# Reshaping a Nanobody Surface, Edit by Edit

The target is a cupin type-2 domain-containing protein from Gammaproteobacteria.

Target sequence: MIKTRIIETAIDENGNSYIFLDKEQTGWDLPGHTITDLFFSEQCPPDMLATNHEMEDKNFNLKPNQLRFFRSDIFPTKPVYDKLPSDEKPKDFKTLFYHSTTTVDYVMVTRGEIVMIVADKKVTLKAGDVVIQRGAAHAWHNYTNEVATIMGVMIGVELPKQFKRIDTVQPD

Starting nanobody, numbered sequentially along the chain: EVQLVESGGGLVQTGDSLRLSCAASGSALAFYATAWFRQAPGKQRELVARVNFQRNTDYADFAKVRFTISRDTAKQTVYLQMSSLRPEDTAVYYCAVNRDDVNYWGQGTQVTVSS

A model of the two together, with the target as the first chain:
């Protein structure tokens, strides 16, 4: 069970600093990785005085100006793929977890090593490396035997006409 | 081979609730986008709700308040909870899965809402 300590600071009505909360946040599981919700804002810029930053749903496709701060712990990808029955696997391993979101994302690798797949390119990333996602469809794969961690901020944006939703069901 | 079997349709009265189920085989639902669509006679098939592997959900405007899509991935089942049903909801409801950029459709289940 992935757990993250979250400390949120604030100012009171007189401008004095205080610790607003100090809590342990438990992650929730997706196939092959665990997501920890760190902070959510209905607006960008966030309201400095707002005290409720809970997400109503866990949708990664944000509305324009919504902001989400998250942690993702990504487990070794090959064991996840190998456990699928052969008739349920994606035909191409590279398409596993391939997706797009309605956001611009600012992501740092904070632990381990991860491979980002964009179209036919693979980019190997280590702790300290940064990715800025401007709507590109991508996948995160972990080809090591250790958990890798990314931390990121996602901001919902108005979509340009050429944006393509990936990992969805469209009418035929 | 992906196979989808819808169930839970039937004849109900205005204001009733109904839960549709879609049993999937040949598709690990947690890994793929799934959806419910509906088609009334003489009309185009239209989105009701969909959810992807990241649990991102989308709803048609008519469904946002009254309908909920959910999944039980251990049972390989997709649900559509419908409440406050109206005669205009009368349609064949279809379950769908997208795998490898291909849509797989069930055969549909009829929902009929009487006055």
């Amino acid at each position: 069970m992935i757990k993250t300590r979250i400390i949120e600071t604030a100012i009171d009505e007189n401008g004095n600093s205080y610790i607003f909360l100090d809590k342990e946040q438990t992650g929730w599981d997706l196939p092959g990785h665990t997501i920890t919700d760190l902070f959510f804002s209905e607006q960008c810029p966030p309201d400095m005085l707002a005290t409720n930053h809970e997400m109503e749903d866990k949708n990664f496709n944000l509305k324009p100006n919504q902001l989400r701060f998250f942690r993702s712990d990504i487990f070794p990808t090959k064991p996840v793929y190998d456990k699928l029955p052969s008739d349920e696997k994606p035909k191409d391993f590279k398409t596993l977890f391939y997706h797009s979101t309605t956001t611009v994302d600012y992501v740092m690798v904070t632990r381990g090593e991860i491979v980002m797949i964009v179209a036919d390119k693979k980019v190997t990333l280590k702790a300290g490396d940064v990715v800025i996602q401007r709507g590109a469809a991508h996948a995160w794969h972990n080809y090591t035997n250790e958990v890798a961690t990314i931390m990121g901020v996602m901001i919902g944006v108005e979509l340009p006409k050429q944006f393509k939703r990936i990992d969805t069901v469209q009418p035929d | 081979e992906v196979q989808l079997v819808e169930s839970g349709g039937g004849l109900v009265q205005t204001g009733d609730s109904l839960r549709l189920s879609c049993a999937a085989s040949g598709s690990a639902l947690a890994f793929y986008a799934t959806a419910w669509f509906r088609q009334a006679p003489g009309k185009q098939r239209e989105l009701v709700a969909r959810v992807n592997f990241q649990r991102n959900t989308d709803y048609a405007d008519f469904a946002k308040v009254r309908f909920t899509i959910s999944r039980d991935t251990a049972k390989q089942t997709v649900y559509l909870q419908m409440s406050s049903l109206r005669p205009e909801d009368t349609a064949v409801y279809y379950c769908a899965v997208n795998r490898d950029d291909v849509n797989y459709w069930g055969q549909g289940t009829q929902v009929t809402v009487s006055s």

Every structure and binding outcome described here was computed by a structure prediction model, not measured in a laboratory.

## Ala33→Thr/Phe53→Leu/Arg55→Ser

The Ala33→Thr/Phe53→Leu/Arg55→Ser mutant of the starting nanobody, the first parent, is expected to be a far weaker binder, so the parent stays. In the parent, Phe53 in CDR2 lies against the target's Phe97, His99 and Asp167. Nearby, Arg55 covers Trp28 and Leu30 and hydrogen-bonds to the backbone of Asp29, while the backbone of Ala33 in CDR1 bonds to Asp167. The model finds no reliable placement for the mutant. One likely factor is that leucine lacks an aromatic ring and serine is too short to replace arginine, but the three edits can't be separated.

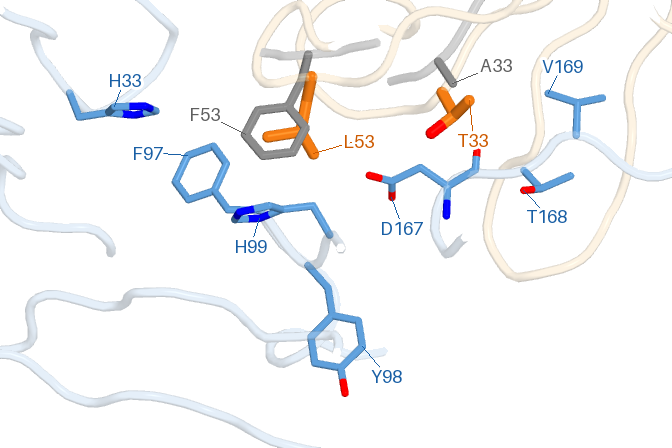
Phe53→Leu and Ala33→Thr, with old side chains gray, new ones orange and target residues, including Phe97, His99 and Asp167, blue. Throughout, dashed lines are the polar contacts of just the one model drawn; the discussion ignores those that don't recur across predictions.

## Gly26→Ser/Ala28→Lys/Phe53→Arg

The Gly26→Ser/Ala28→Lys/Phe53→Arg mutant ranks far worse, and the starting nanobody remains the parent. Gly26 and Ala28, both in CDR1, make only light contact with the target, near Glu88. Phe53 is more deeply involved, against Phe97, His99 and Asp167. Again the predicted complex is too uncertain to read new contacts from. Arginine probably suits the aromatic surroundings of position 53 poorly, being charged, though the other two edits may share the blame.

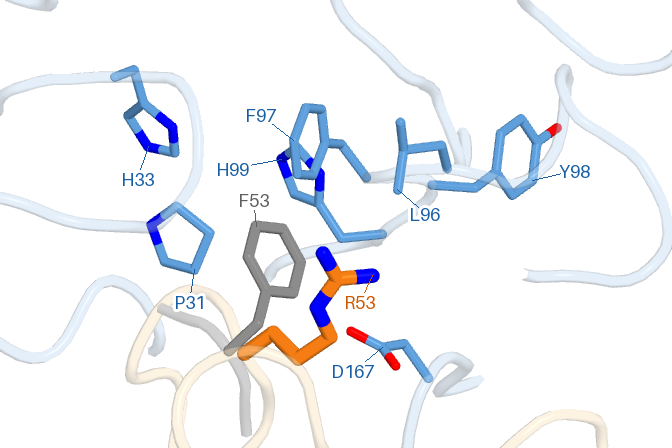
Phe53→Arg beside the target's Pro31, Phe97, His99 and Asp167.

## Ala30→Val

The Ala30→Val mutant is expected to bind more weakly than the parent, and the edit is dropped. Ala30 in CDR1 lightly touches the target's Pro31, and valine does the same. The one recorded loss is next door, where the binder's Phe31 no longer reaches Leu96. Valine's extra bulk may disturb that neighbor. Since this is a single edit, the drop belongs to it, even if the contacts explain it only in part.

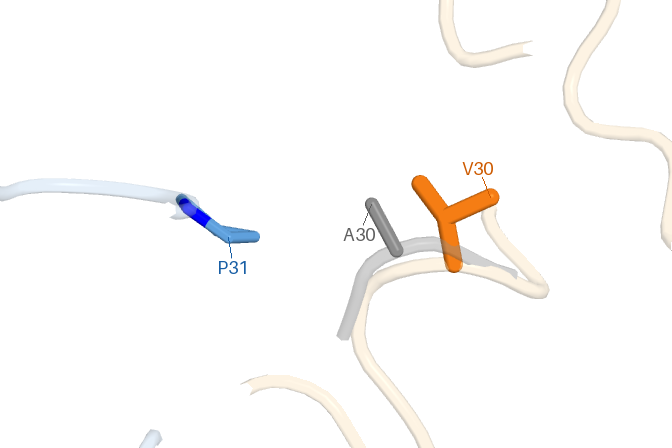
Ala30→Val next to the target's Pro31.

## Ala30→Thr/Asp58→Thr

The Ala30→Thr/Asp58→Thr mutant ranks far worse, leaving the parent unchanged. Ala30 has its light contact with Pro31, and Asp58 in CDR2 sits at the edge of the target's Arg165. Threonine removes the negative charge that could attract that arginine, which may matter here. With no dependable pose for the mutant, the contacts can't show which edit does more harm.

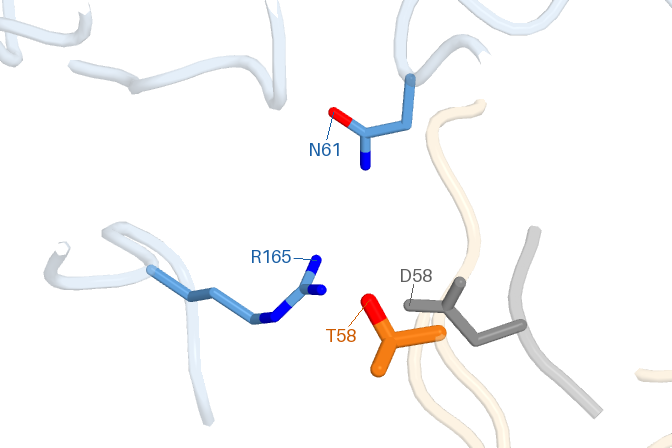
Asp58→Thr near the target's Asn61 and Arg165.

## Asn103→Ile

The Asn103→Ile mutant ranks better than the parent and becomes the new parent. Asn103 in CDR3 hydrogen-bonds through its side chain to Asp172 and to the backbone of Gln170. Isoleucine gives up both bonds and rests on the target's Val169 instead. Elsewhere, Ser27 gains a hydrogen bond to Glu88 and Ala28 a contact with it, while Asn98, Arg99 and Trp105 each lose an interaction. The gain is plausibly a matter of polarity, since a greasy side chain suits Val169 better than an amide does.

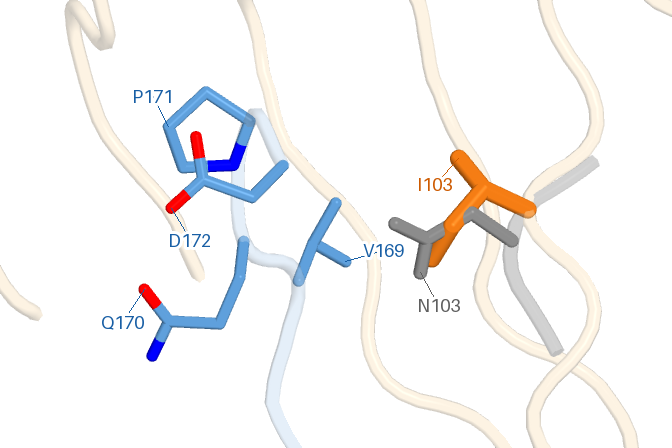
Asn103→Ile with the target's Val169, Gln170 and Asp172.

## Gly26→Leu/Gln54→Ile

The Gly26→Leu/Gln54→Ile mutant is expected to enhance affinity, and both edits are carried forward. Leu26 now lies against the target's Glu88, which Gly26 only grazed. Ile54 in CDR2 keeps Gln54's contacts with Leu30, Phe60 and His99 but loses its hydrogen bond to His99. Around them, Tyr32 settles on Pro90, Phe53 reaches Pro31 but leaves Asp167, and Asn52 bonds to Asp167's backbone. Isoleucine probably fits the greasy side of this pocket, though the pair was tested only together.

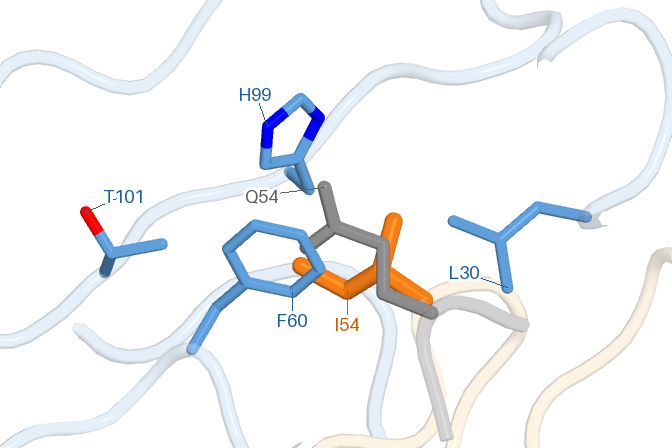
Gln54→Ile among the target's Leu30, Phe60, His99 and Thr101.

## Leu26→Gln/Thr34→Tyr/Asn52→His

The Leu26→Gln/Thr34→Tyr/Asn52→His mutant ranks far below the parent, so none of its edits is kept. In the parent, Leu26 covers Glu88, Thr34 in CDR1 grazes Val169, and Asn52 in CDR2 touches Asp167 and hydrogen-bonds to its backbone. The model can't place the mutant with confidence. Tyrosine is much larger than threonine and may crowd position 34, but the trial doesn't isolate it.

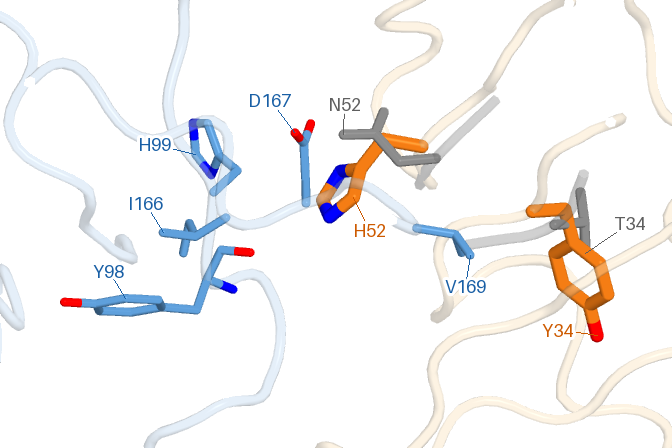
Asn52→His and Thr34→Tyr near the target's His99, Asp167 and Val169.

## Arg50→Asn/Asp58→Tyr/Asp100→Trp

The Arg50→Asn/Asp58→Tyr/Asp100→Trp mutant is expected to be a much weaker binder, and the parent stands. Asn50 keeps the bond to Val169's backbone but loses Arg50's hydrogen bond to Thr168. Tyr58 lies on Arg165, where Asp58 had formed a salt bridge. In CDR3, Trp100 covers Lys89, Pro90 and Leu96 and bonds to Glu88's backbone, replacing Asp100's bond to the backbone of Lys91. The whole nanobody shifts, and Tyr32 loses Pro90. Tryptophan's size may help force that move, although all three edits changed at once.

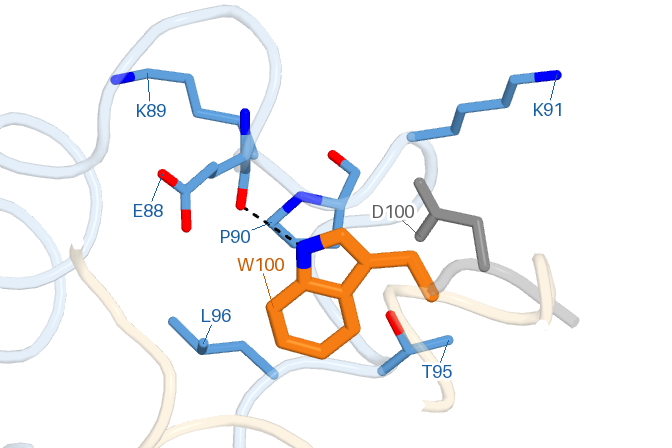
Asp100→Trp beside the target's Glu88, Lys89, Pro90 and Leu96.

## Phe53→Thr

The Phe53→Thr mutant ranks worse than the parent, which is retained. Phe53 touches Pro31, Phe97 and His99, and its backbone bonds to Asp167. Thr53 keeps the backbone bond and adds a side-chain hydrogen bond to Asp167, but all three of the other contacts disappear. Ile54 also loses Leu30. This edit stands alone, and the likely reason is that one new polar bond doesn't repay the loss of a large aromatic surface.

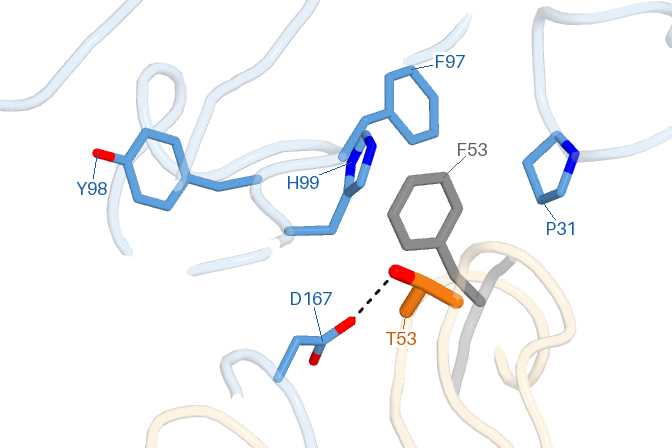
Phe53→Thr with the target's Pro31, Phe97, His99 and Asp167.

## Ala28→Ser/Ile103→Phe

The Ala28→Ser/Ile103→Phe mutant is expected to reduce affinity, so Ala28 and Ile103 stay. Ser28 adds a side-chain hydrogen bond to Glu88 while keeping the backbone one. Phe103 still covers Val169 and also reaches Gln170. Yet Arg50 loses its hydrogen bonds to Thr168 and to Val169's backbone. The bulkier phenylalanine may be what disturbs this area, but the pairing leaves that unsettled.

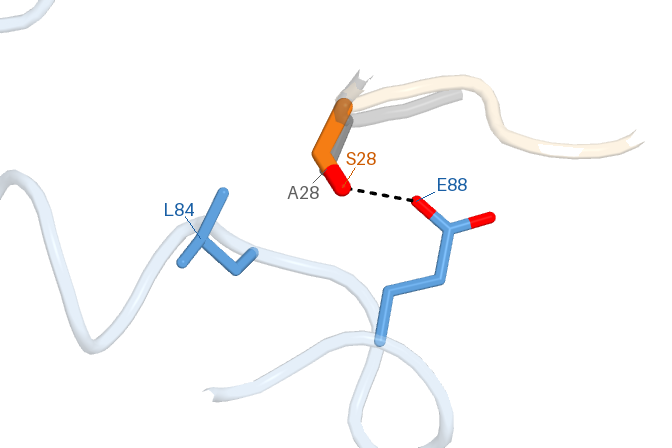
Ala28→Ser near the target's Leu84 and Glu88.

## Leu26→Gly/Tyr32→His/Asn56→Met

The Leu26→Gly/Tyr32→His/Asn56→Met mutant ranks far worse, and the parent is unchanged. Gly26 only skims Glu88, and His32 loses both Tyr32's contact with Pro90 and its bond to Glu88's backbone. In CDR2, Asn56 had hydrogen-bonded to Asn61 and to the backbones of Phe60 and Asn61, whereas Met56 touches only Thr102. Methionine can't readily replace those polar bonds, which probably contributes to the large drop alongside the CDR1 losses.

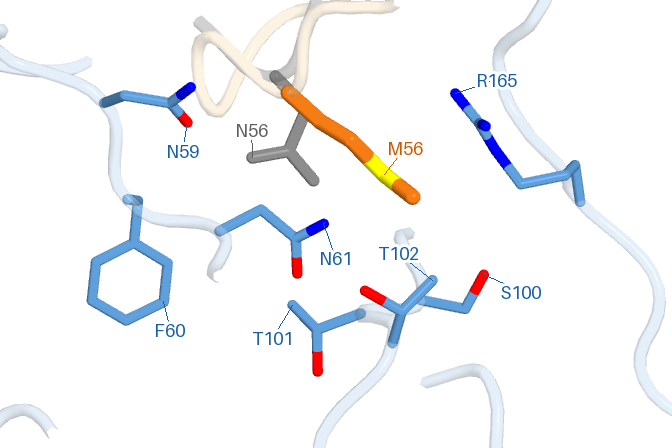
Asn56→Met with the target's Phe60, Asn61, Thr101 and Thr102.

## Tyr32→Phe/Asn56→Tyr/Asp58→Trp

The Tyr32→Phe/Asn56→Tyr/Asp58→Trp mutant ranks better and becomes the new parent with all three edits. Phe32 gives up the bond to Glu88's backbone but keeps Pro90. Tyr56 trades Asn56's hydrogen bonds for one to Thr102's backbone, and covers Phe60, Asn61 and Thr101. Trp58 loses the salt bridge with Arg165 and rests on Ile166. Nearby, Phe53 gains His33, Asn52 bonds to Ser100's backbone and Arg55 to Lys58's. Broader aromatic contact is a reasonable explanation, but the credit belongs to the set.

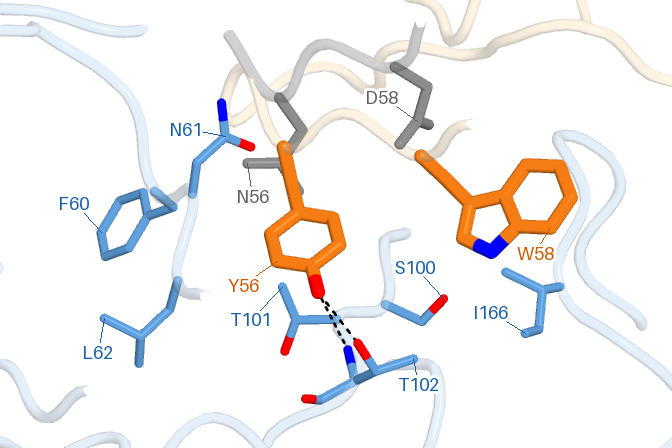
Asn56→Tyr and Asp58→Trp with the target's Phe60, Asn61, Thr101, Thr102 and Ile166.

## Ser27→Phe/Arg50→Lys/Asn98→Asp

The Ser27→Phe/Arg50→Lys/Asn98→Asp mutant is expected to bind far more weakly, and its edits are discarded. Phe27 touches Pro85 and keeps the backbone bond to Glu88, but loses Ser27's side-chain bond to it. Lys50 gains a hydrogen bond to Thr168, and Asp98 settles on Val169. Meanwhile Phe32 loses Pro90, and Asn52 loses Ser100's backbone. Swapping a small polar serine for a bulky phenylalanine may unsettle CDR1, yet the mixed contacts don't fully account for so large a fall.

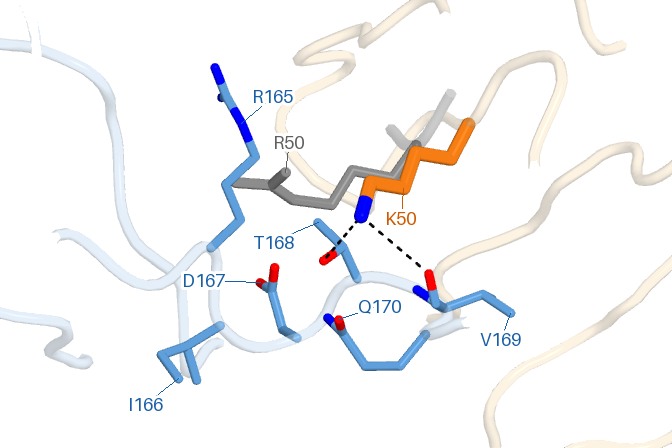
Arg50→Lys near the target's Arg165, Ile166, Thr168 and Val169.

## Leu26→Gly/Ala30→Ser/Thr57→Ile

The Leu26→Gly/Ala30→Ser/Thr57→Ile mutant ranks far worse than the parent, which is kept. Gly26 loses Leu26's firm contact with Glu88, and Ala28's backbone bond to Glu88 goes too. Ser30 grazes Pro31 just as Ala30 did. In CDR2, Ile57 keeps the backbone bond to Asn61 but, having no polar side chain, loses the side-chain one. These losses point the right way, but they look small beside the predicted drop.

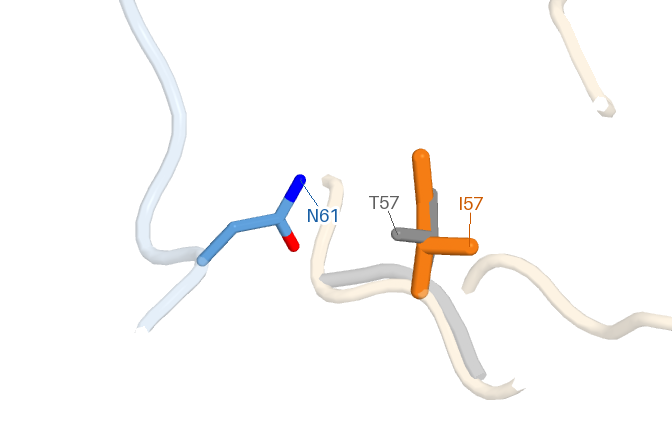
Thr57→Ile next to the target's Asn61.

## Asn52→Phe/Phe53→Asp

The Asn52→Phe/Phe53→Asp mutant is expected to reduce affinity greatly, so the parent holds. Asn52 hydrogen-bonds to the backbone of Ser100, and Phe53 is surrounded by Pro31, His33, Phe97 and His99. The mutant has no trustworthy pose. Aspartate is small and charged, a probable mismatch for the largely aromatic site that Phe53 fills, while phenylalanine at 52 can't make asparagine's hydrogen bond.

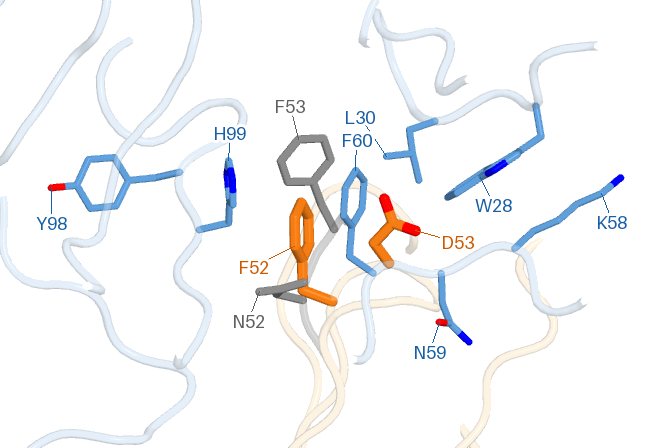
Phe53→Asp and Asn52→Phe, laid onto the parent's pose, near the target's Leu30, Phe60 and His99.

## Asn52→Glu/Tyr56→Trp/Asp100→Asn

The Asn52→Glu/Tyr56→Trp/Asp100→Asn mutant ranks far worse, and the parent is kept. Before the edits, Asn52 bonds to Ser100's backbone and Tyr56 to Thr102's, while Asp100 bonds to Thr95 and to the backbones of Lys91 and Asp92. No clear pose emerges afterward. Asparagine lacks aspartate's negative charge, which may weaken its hold beside Lys91, but the trial can't rank the three edits.

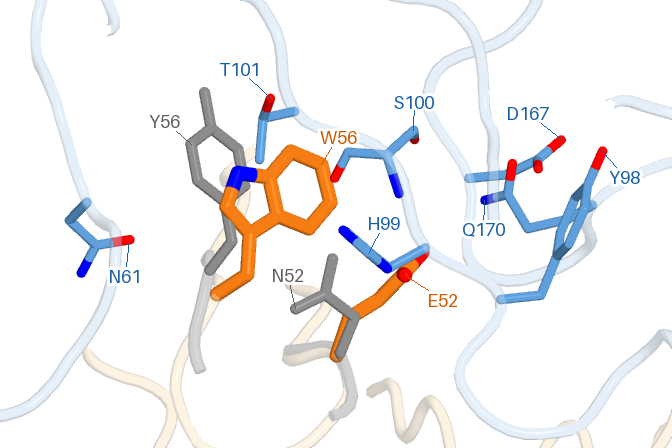
Tyr56→Trp and Asn52→Glu, laid onto the parent's pose, near the target's Asn61, Ser100 and Thr101.

## Phe53→Tyr/Tyr56→Asp

The Phe53→Tyr/Tyr56→Asp mutant is expected to be a weaker binder than the parent, and neither edit is adopted. Tyr53 keeps Pro31, Phe97 and His99 and adds a hydrogen bond to Pro31's backbone, but loses His33. Asp56 forms a salt bridge with Arg165 and bonds to Asn61, giving up Phe60, Thr101 and Thr102's backbone. The nanobody shifts, and Phe32 leaves Pro90. The lost aromatic surface at 56 probably outweighs the new charge pairing.

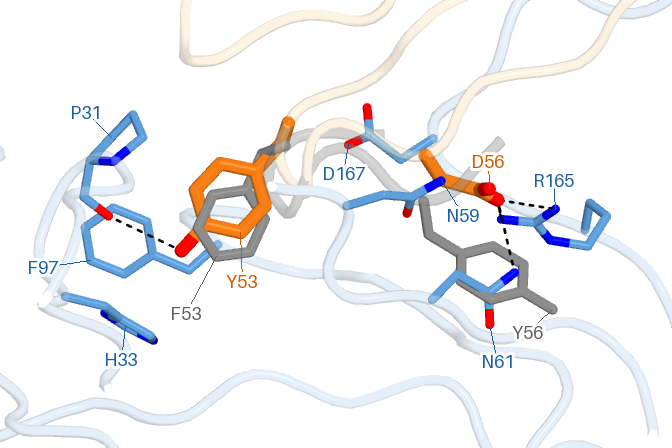
Phe53→Tyr and Tyr56→Asp with the target's Pro31, His33, Asn61, Phe97 and Arg165.

## The final design

The best design overall is the Tyr32→Phe/Asn56→Tyr/Asp58→Trp mutant, which also carries Gly26→Leu, Gln54→Ile and Asn103→Ile. It ranks far better than the starting nanobody, and its predicted interface is confident.

Final sequence: EVQLVESGGGLVQTGDSLRLSCAASLSALAFFATAWFRQAPGKQRELVARVNFIRYTWYADFAKVRFTISRDTAKQTVYLQMSSLRPEDTAVYYCAVNRDDVIYWGQGTQVTVSS

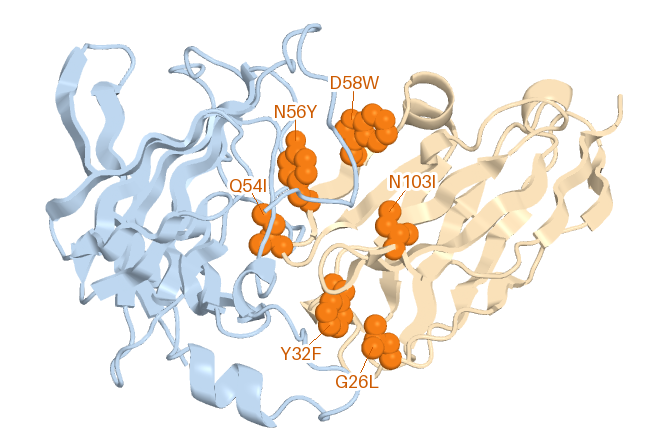
The whole final complex, with the target pale blue, the nanobody pale orange and the side chains that differ from the start shown as orange spheres.

## What this target wants from a binder

The predictions favor a broad, mostly aromatic and greasy CDR2 surface. Position 53 is the clearest case. Phenylalanine fits among the target's Pro31, His33, Phe97 and His99, and every replacement tried ranks worse, although only threonine was tested alone. Isoleucine at 54 and the aromatics at 56 and 58 belong to improved designs, but each arrived in company.

Polar side chains still matter where they meet the target's backbone. Asn52, Arg55 and Asp100 all make such bonds in the final design, and every mutant that changes one of them ranks far worse, always with other edits present. Thr57, bonded to Asn61, follows the same pattern.

In CDR3, a medium-sized greasy residue at 103 is favored over Val169. Isoleucine improves on asparagine by itself, while phenylalanine ranks worse in a pair. In CDR1, the predictions favor leucine at 26 against Glu88 and a small alanine at 30, where even valine alone costs predicted affinity.

What to avoid, then, is charge or lost aromatic surface at 53, extra bulk at 30, and trading away an established backbone bond for size alone.